Engineer: The target is a DUF5640 domain-containing protein from Planococcaceae, possibly just one domain of it: MKWMRVLPIVLLTFLLAACGDSQLNLEGEWDANGSDGVAGSFDFKNNDLLTMDFGAMKFSYEWEVKGNQLHIVDKKDGEVKRDYFYEIEQHDKENITLYELDEDGKRVEGATIKLSK

The starting design is an antibody Fv: VH: DVQLQESGPSLVKPSQTLSLTCSVTGDSAAGGFISWIRKFPGNRLEYMGYVLGRGYTFYNPSLKSRISITRDTSKNQYYLDLNSVTTEDTATYYCANGYRMYWGQGTLVTVSA VL: DIVLTQSPATLSVTPGNSVSLSCRASQSIDDMLHWYQQKSHESPRLLIKYASELVSGIPSRFSGSGSGTDFTLSINSVETEDFGMYFCQQVDEDPMTFGGGTKLEIK

How does it sit?

Analyst: It gathers around the target's G55–A56–M57 loop. Heavy-chain residues carry H:, light-chain residues L: and target residues no prefix, all numbered sequentially along each chain. H:F33, H:M101, L:V91 and L:M96 surround M57, while H:Y99, L:H34, L:K49 and L:Y50 hydrogen-bond to the loop's backbone. Farther out, H:R54 forms a salt bridge with E100, and L:D94 with K81. All structures and binding effects here are computed from modelled interfaces rather than measured.

Engineer: What does L:K49Y do, in the framework?

Analyst: It comes out behind in the prediction. The lysine rests against G55 and hydrogen-bonds to its backbone. Tyrosine may be too rigid to substitute, though the mutant has no reliable pose to confirm that.

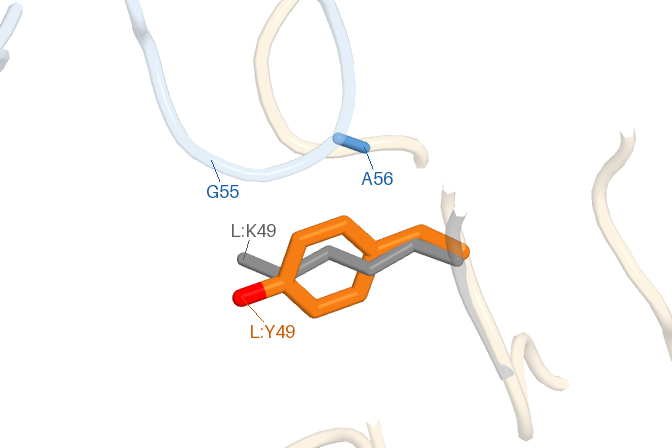
L:K49Y overlaid on the earlier pose near G55 and A56, with the old side chain gray, the new one orange and target residues blue. In every panel, a dashed line is a polar contact in that particular model; only those that persist from model to model count as bonds in the text.

Engineer: And H:A29R, in CDR-H1?

Analyst: This is expected to help, and it becomes the working design. Alanine only grazes G37 and V38, whereas the longer arginine lies against A39. The pose shifts, bringing H:F33 onto F54 and giving H:R54 and H:R71 hydrogen bonds to D36, while some packing elsewhere is lost. The benefit may come from that resettling.

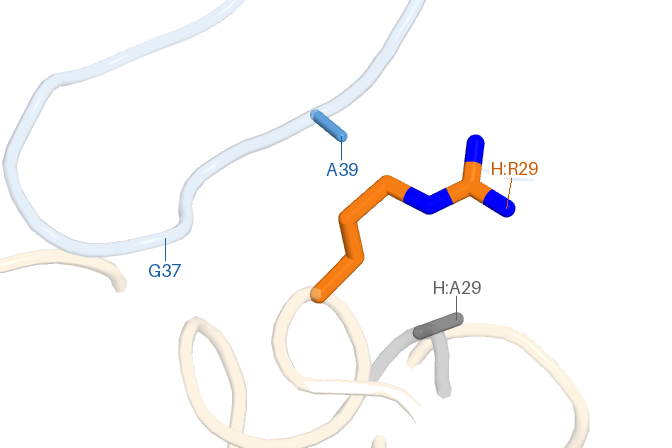
H:A29R near G37 and A39, with the old binder overlaid on the new pose.

Engineer: What about H:G53S, in CDR-H2?

Analyst: The prediction puts it behind. Glycine brushes D36 and V38, but serine finds no lasting contact. In the shifted pose, H:F33 leaves F54 and M57, and H:R54 loses its bond to D36. This loop may need glycine's backbone freedom.

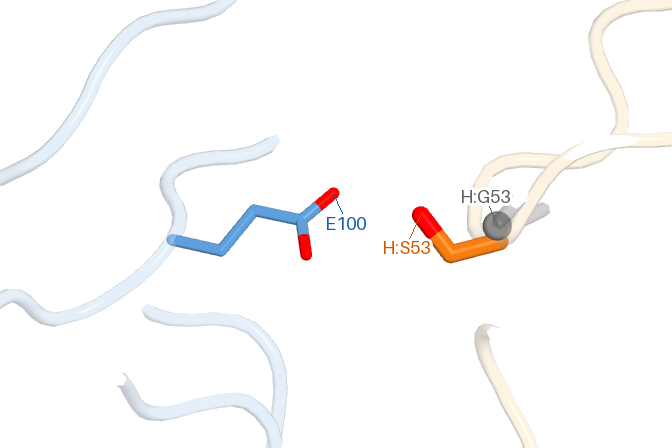
H:G53S with E100, the old binder overlaid on the new pose.

Engineer: Suppose we combine H:Y56R, H:Y99N and L:M96L.

Analyst: That mutant comes out far behind in the prediction, and the pose moves. H:Y56 packs against Y84 and bonds to Y86, and L:M96 touches M57; neither replacement holds a contact. H:Y99 bonds to the backbone of G37, A39 and A56, while asparagine merely skims F54 through A56. No single substitution can be blamed.

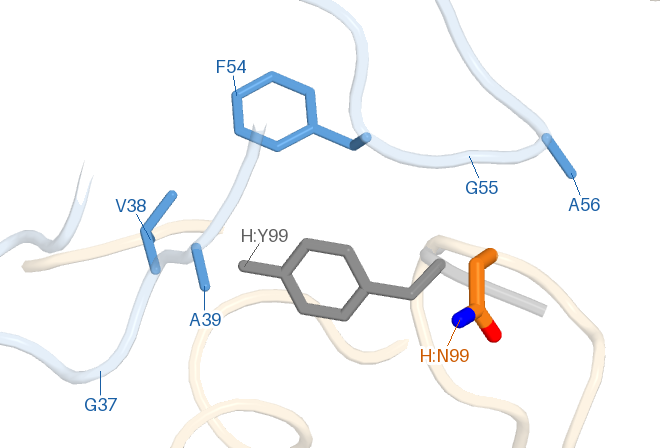
H:Y99N with G37, V38, A39, F54, G55 and A56.

Engineer: How does H:G98R fare, in CDR-H3?

Analyst: It is expected to hurt badly. Glycine just brushes F54, A56 and M57, and the mutant has no dependable pose. A long, charged side chain probably cannot fit so close to that loop.

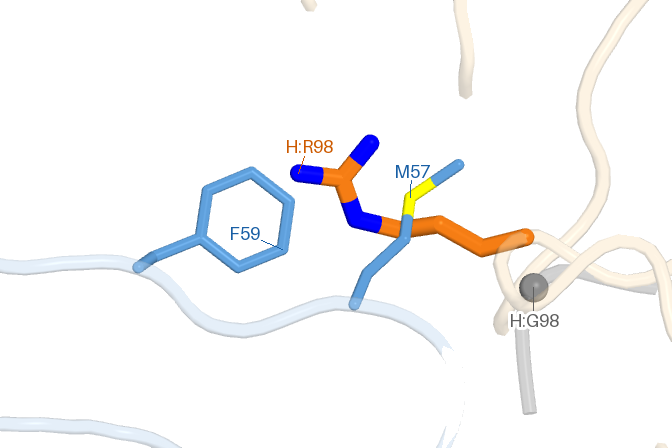
H:G98R overlaid on the earlier pose beside M57 and F59.

Engineer: And L:H34Y, in CDR-L1?

Analyst: It falls behind in the prediction. Histidine bonds to the backbone of A56; tyrosine bonds to both G55 and A56 and packs against A56. However, L:Y50 loses its bond to M57, so the larger ring may gain at a neighbour's expense.

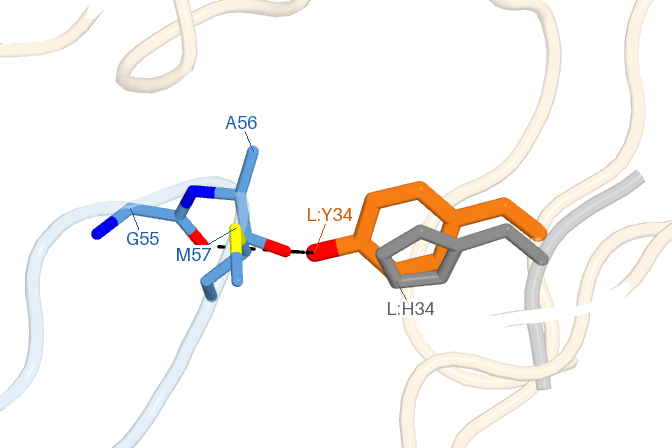
L:H34Y beside G55, A56 and M57.

Engineer: What happens with H:R29F, H:Y50S and L:Y50Q together?

Analyst: They are expected to hurt greatly, and no trustworthy pose emerges. They replace the arginine on A39, a heavy-chain tyrosine grazing F59 and R82, and a light-chain tyrosine that lies on K58 and bonds to the backbone from G55 to M57. That last loss looks costly, but it is not isolated.

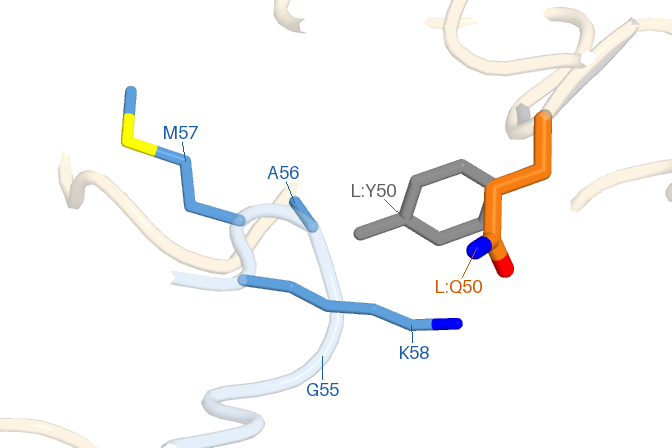
L:Y50Q overlaid on the earlier pose with G55, A56, M57 and K58.

Engineer: Back in CDR-H3, what about H:G98N?

Analyst: It comes out ahead in the prediction and joins the working design. Where glycine hardly touches the target, asparagine packs against M57 and makes a backbone-to-backbone hydrogen bond with A56. H:Y56 also gains contact with R82. A compact polar side chain seems to fill the space without crowding it.

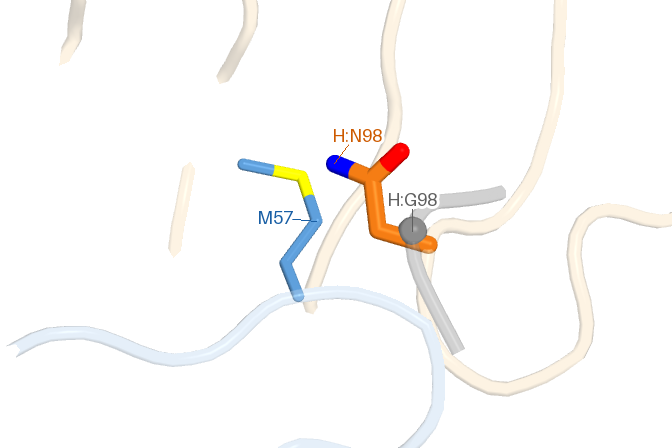
H:G98N beside M57.

Engineer: Take H:G32S, H:F33L and L:Y50A as one mutant.

Analyst: The prediction leaves it far behind, without a credible pose. H:G32 sits lightly by D36 through V38, H:F33 covers F54, M57 and F59, and L:Y50 holds the loop backbone and K58. Removing both rings plausibly strips the interface's core, though the three effects cannot be separated.

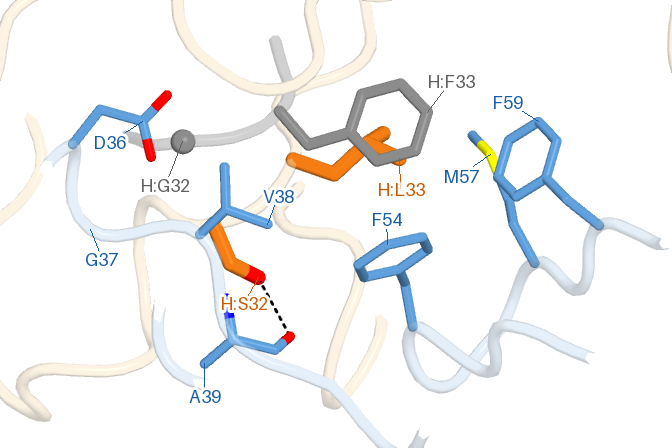
H:F33L and H:G32S with D36, G37, V38, A39, F54, M57 and F59.

Engineer: What does H:Y99H do?

Analyst: It comes out about level in the prediction, so the working design keeps tyrosine. Histidine gives up the bonds to G37 and A39 and the packing on A39 and F54, but keeps the backbone bond to A56. L:Y50 gains packing on the loop. The backbone bond may matter more than tyrosine's reach.

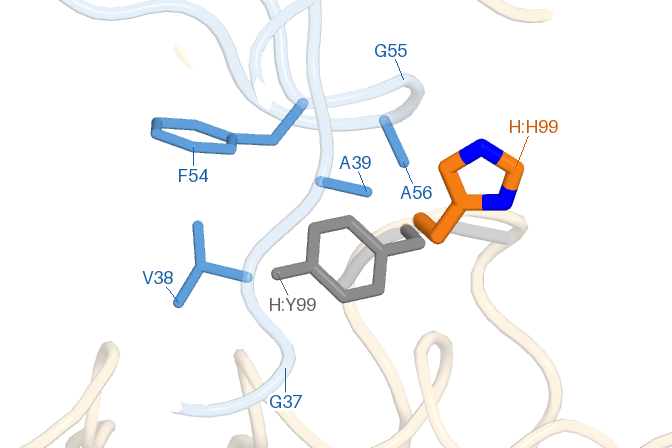
H:Y99H with G37, V38, A39, F54, G55 and A56.

Engineer: And H:M101G, in the same loop?

Analyst: It is expected to hurt severely. Methionine rests on A56, and the glycine mutant has no convincing pose. With these neighbours, deleting the side chain may leave a gap or loosen CDR-H3.

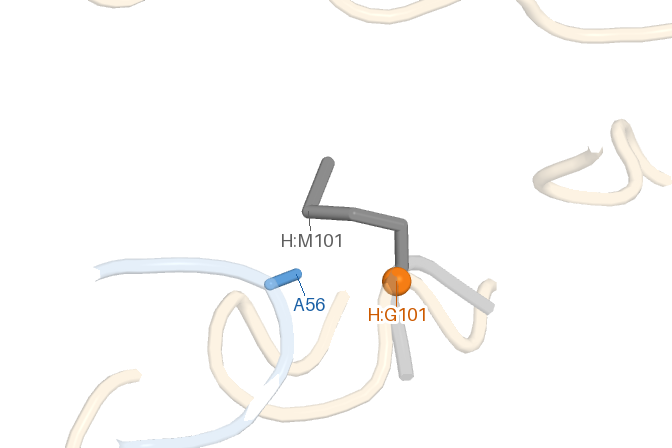
H:M101G beside A56.

Engineer: How about L:D94E, in CDR-L3?

Analyst: This one is expected to help, and the working design takes it. In the current pose, aspartate only brushes K76. Glutamate also comes near F59, K81 and R82, and L:Y50 gains packing on A56. The extra methylene may carry the charge closer to that basic patch, although the contacts are faint.

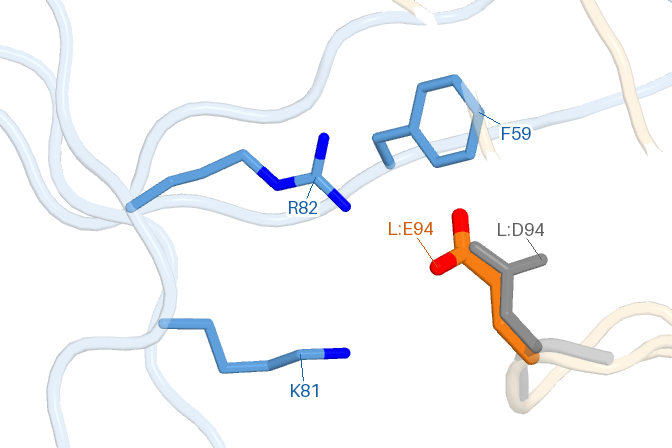
L:D94E with F59, K81 and R82.

Engineer: What if H:Y56H, H:Y99H and H:M101G come together?

Analyst: The mutant comes out ahead in the prediction, and all three enter the working design. H:H56 trades tyrosine's R82 contacts for hydrogen bonds to Y84 and E100, still packing against Y84. H:H99 keeps the A56 backbone bond but leaves F54, H:G101 only skims A56, and L:V91 gains contact with M57.

Engineer: Yet H:M101G alone is expected to hurt.

Analyst: Yes, in an earlier background, so its effect evidently depends on the surrounding residues. Shrinking positions 99 and 101 together may let CDR-H3 settle differently. The new H:H56 bonds are another candidate, but that substitution never appears alone.

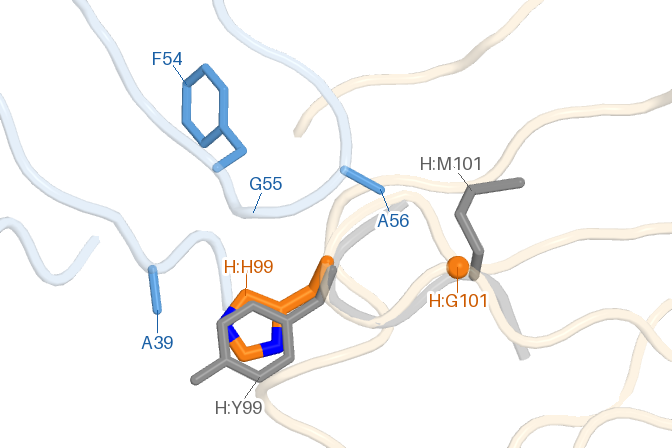
H:Y99H and H:M101G with A39, F54, G55 and A56.

Engineer: What about L:D30S, in CDR-L1?

Analyst: It is expected to make little difference and is not kept. Neither aspartate nor serine makes a persistent contact, so the target seems indifferent to this charge.

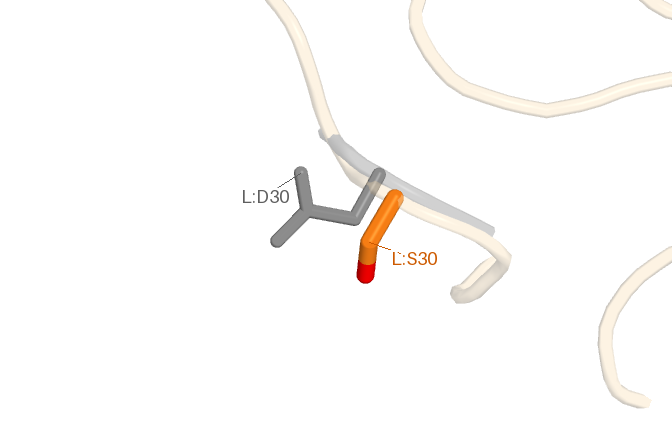
L:D30S, with no target residue close enough to draw.

Engineer: And L:V91W, in CDR-L3?

Analyst: It lands far behind in the prediction. Both side chains pack against M57, and tryptophan adds a bond to the K58 backbone. But L:M96 loses M57, and L:Y50 swaps its G55 bond for one to A56. The bulky ring probably disrupts the fit around M57.

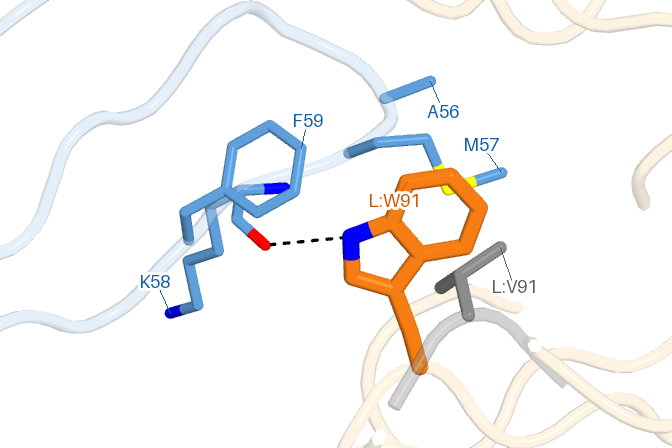
L:V91W with A56, M57, K58 and F59.

Engineer: How does H:N98D compare?

Analyst: It is expected to hurt. Asparagine now makes backbone bonds with both A56 and M57; aspartate keeps the packing on M57 but only the A56 bond. As the shapes are similar, the likely cost is a charge placed against a nonpolar stretch.

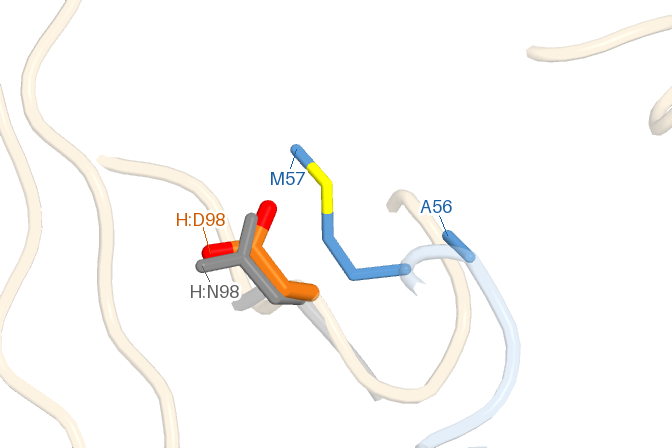
H:N98D beside A56 and M57.

Engineer: What about H:L52N, in CDR-H2?

Analyst: The prediction places it far behind. Leucine packs against V38 and F54, while asparagine holds no contact, and H:R71 loses its bond to D36. An amide is presumably a poor match for this hydrophobic patch.

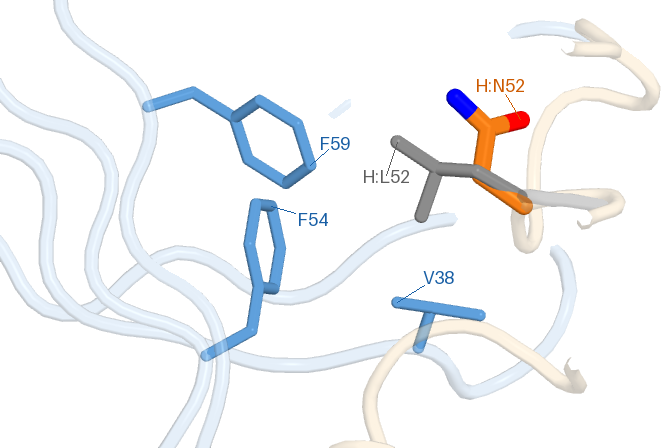
H:L52N with V38, F54 and F59.

Engineer: And H:N98L?

Analyst: It is expected to hurt a great deal. Leucine still touches M57 but loses both backbone bonds. Although H:H99 and L:H34 gain packing, H:L52 leaves F54 and L:V91 leaves M57. Taken with glycine, arginine and aspartate, this suggests that the position suits a compact, neutral, polar side chain.

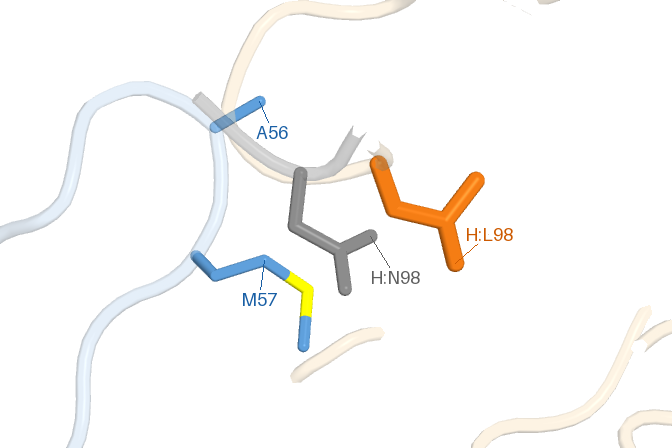
H:N98L beside A56 and M57.

Engineer: Which design is best overall?

Analyst: The one carrying H:A29R, H:Y56H, H:G98N, H:Y99H, H:M101G and L:D94E. It comes out far ahead of the start in the prediction, with a confidently modelled interface: VH: DVQLQESGPSLVKPSQTLSLTCSVTGDSRAGGFISWIRKFPGNRLEYMGYVLGRGHTFYNPSLKSRISITRDTSKNQYYLDLNSVTTEDTATYYCANNHRGYWGQGTLVTVSA VL: DIVLTQSPATLSVTPGNSVSLSCRASQSIDDMLHWYQQKSHESPRLLIKYASELVSGIPSRFSGSGSGTDFTLSINSVETEDFGMYFCQQVDEEPMTFGGGTKLEIK

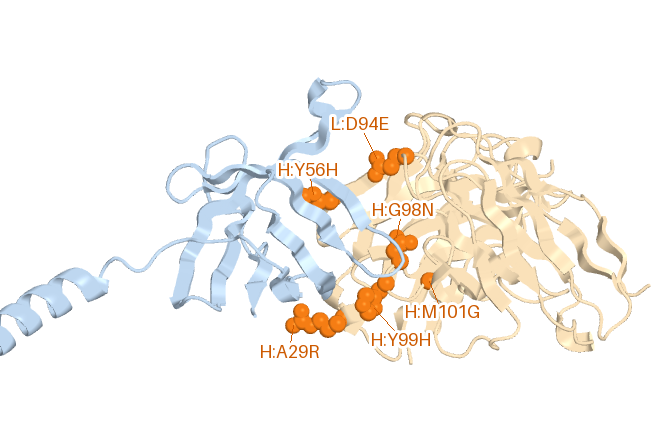
The final complex, with the target pale blue, the binder pale orange and side chains that differ from the start as orange spheres.

Engineer: So what does this target want from a binder?

Analyst: The predictions favor a close fit around the loop from G55 to M57. H:N98, H:H99, L:H34 and L:Y50 hydrogen-bond to its backbone, with asparagine the preferred residue at H:98 and either histidine or tyrosine workable at H:99. Nonpolar side chains cover the hydrophobic surface: H:F33 on F54, M57 and F59, H:L52 on V38 and F54, and the modestly sized L:V91 and L:M96 on M57.

At the rim, they favor polar partners. In the final model, L:E93 pairs with K76, L:E94 with K81 and R82, H:H56 bonds to Y84 and E100, and H:R54 and H:R71 hold D36. Arginine is preferred to alanine at H:29.

They disfavor bigger rings at L:34 and L:91, tyrosine at L:49, charge or leucine at H:98, asparagine at H:52 and serine at H:53. Glycine at H:101 is favored only in combination, so it should not be copied alone.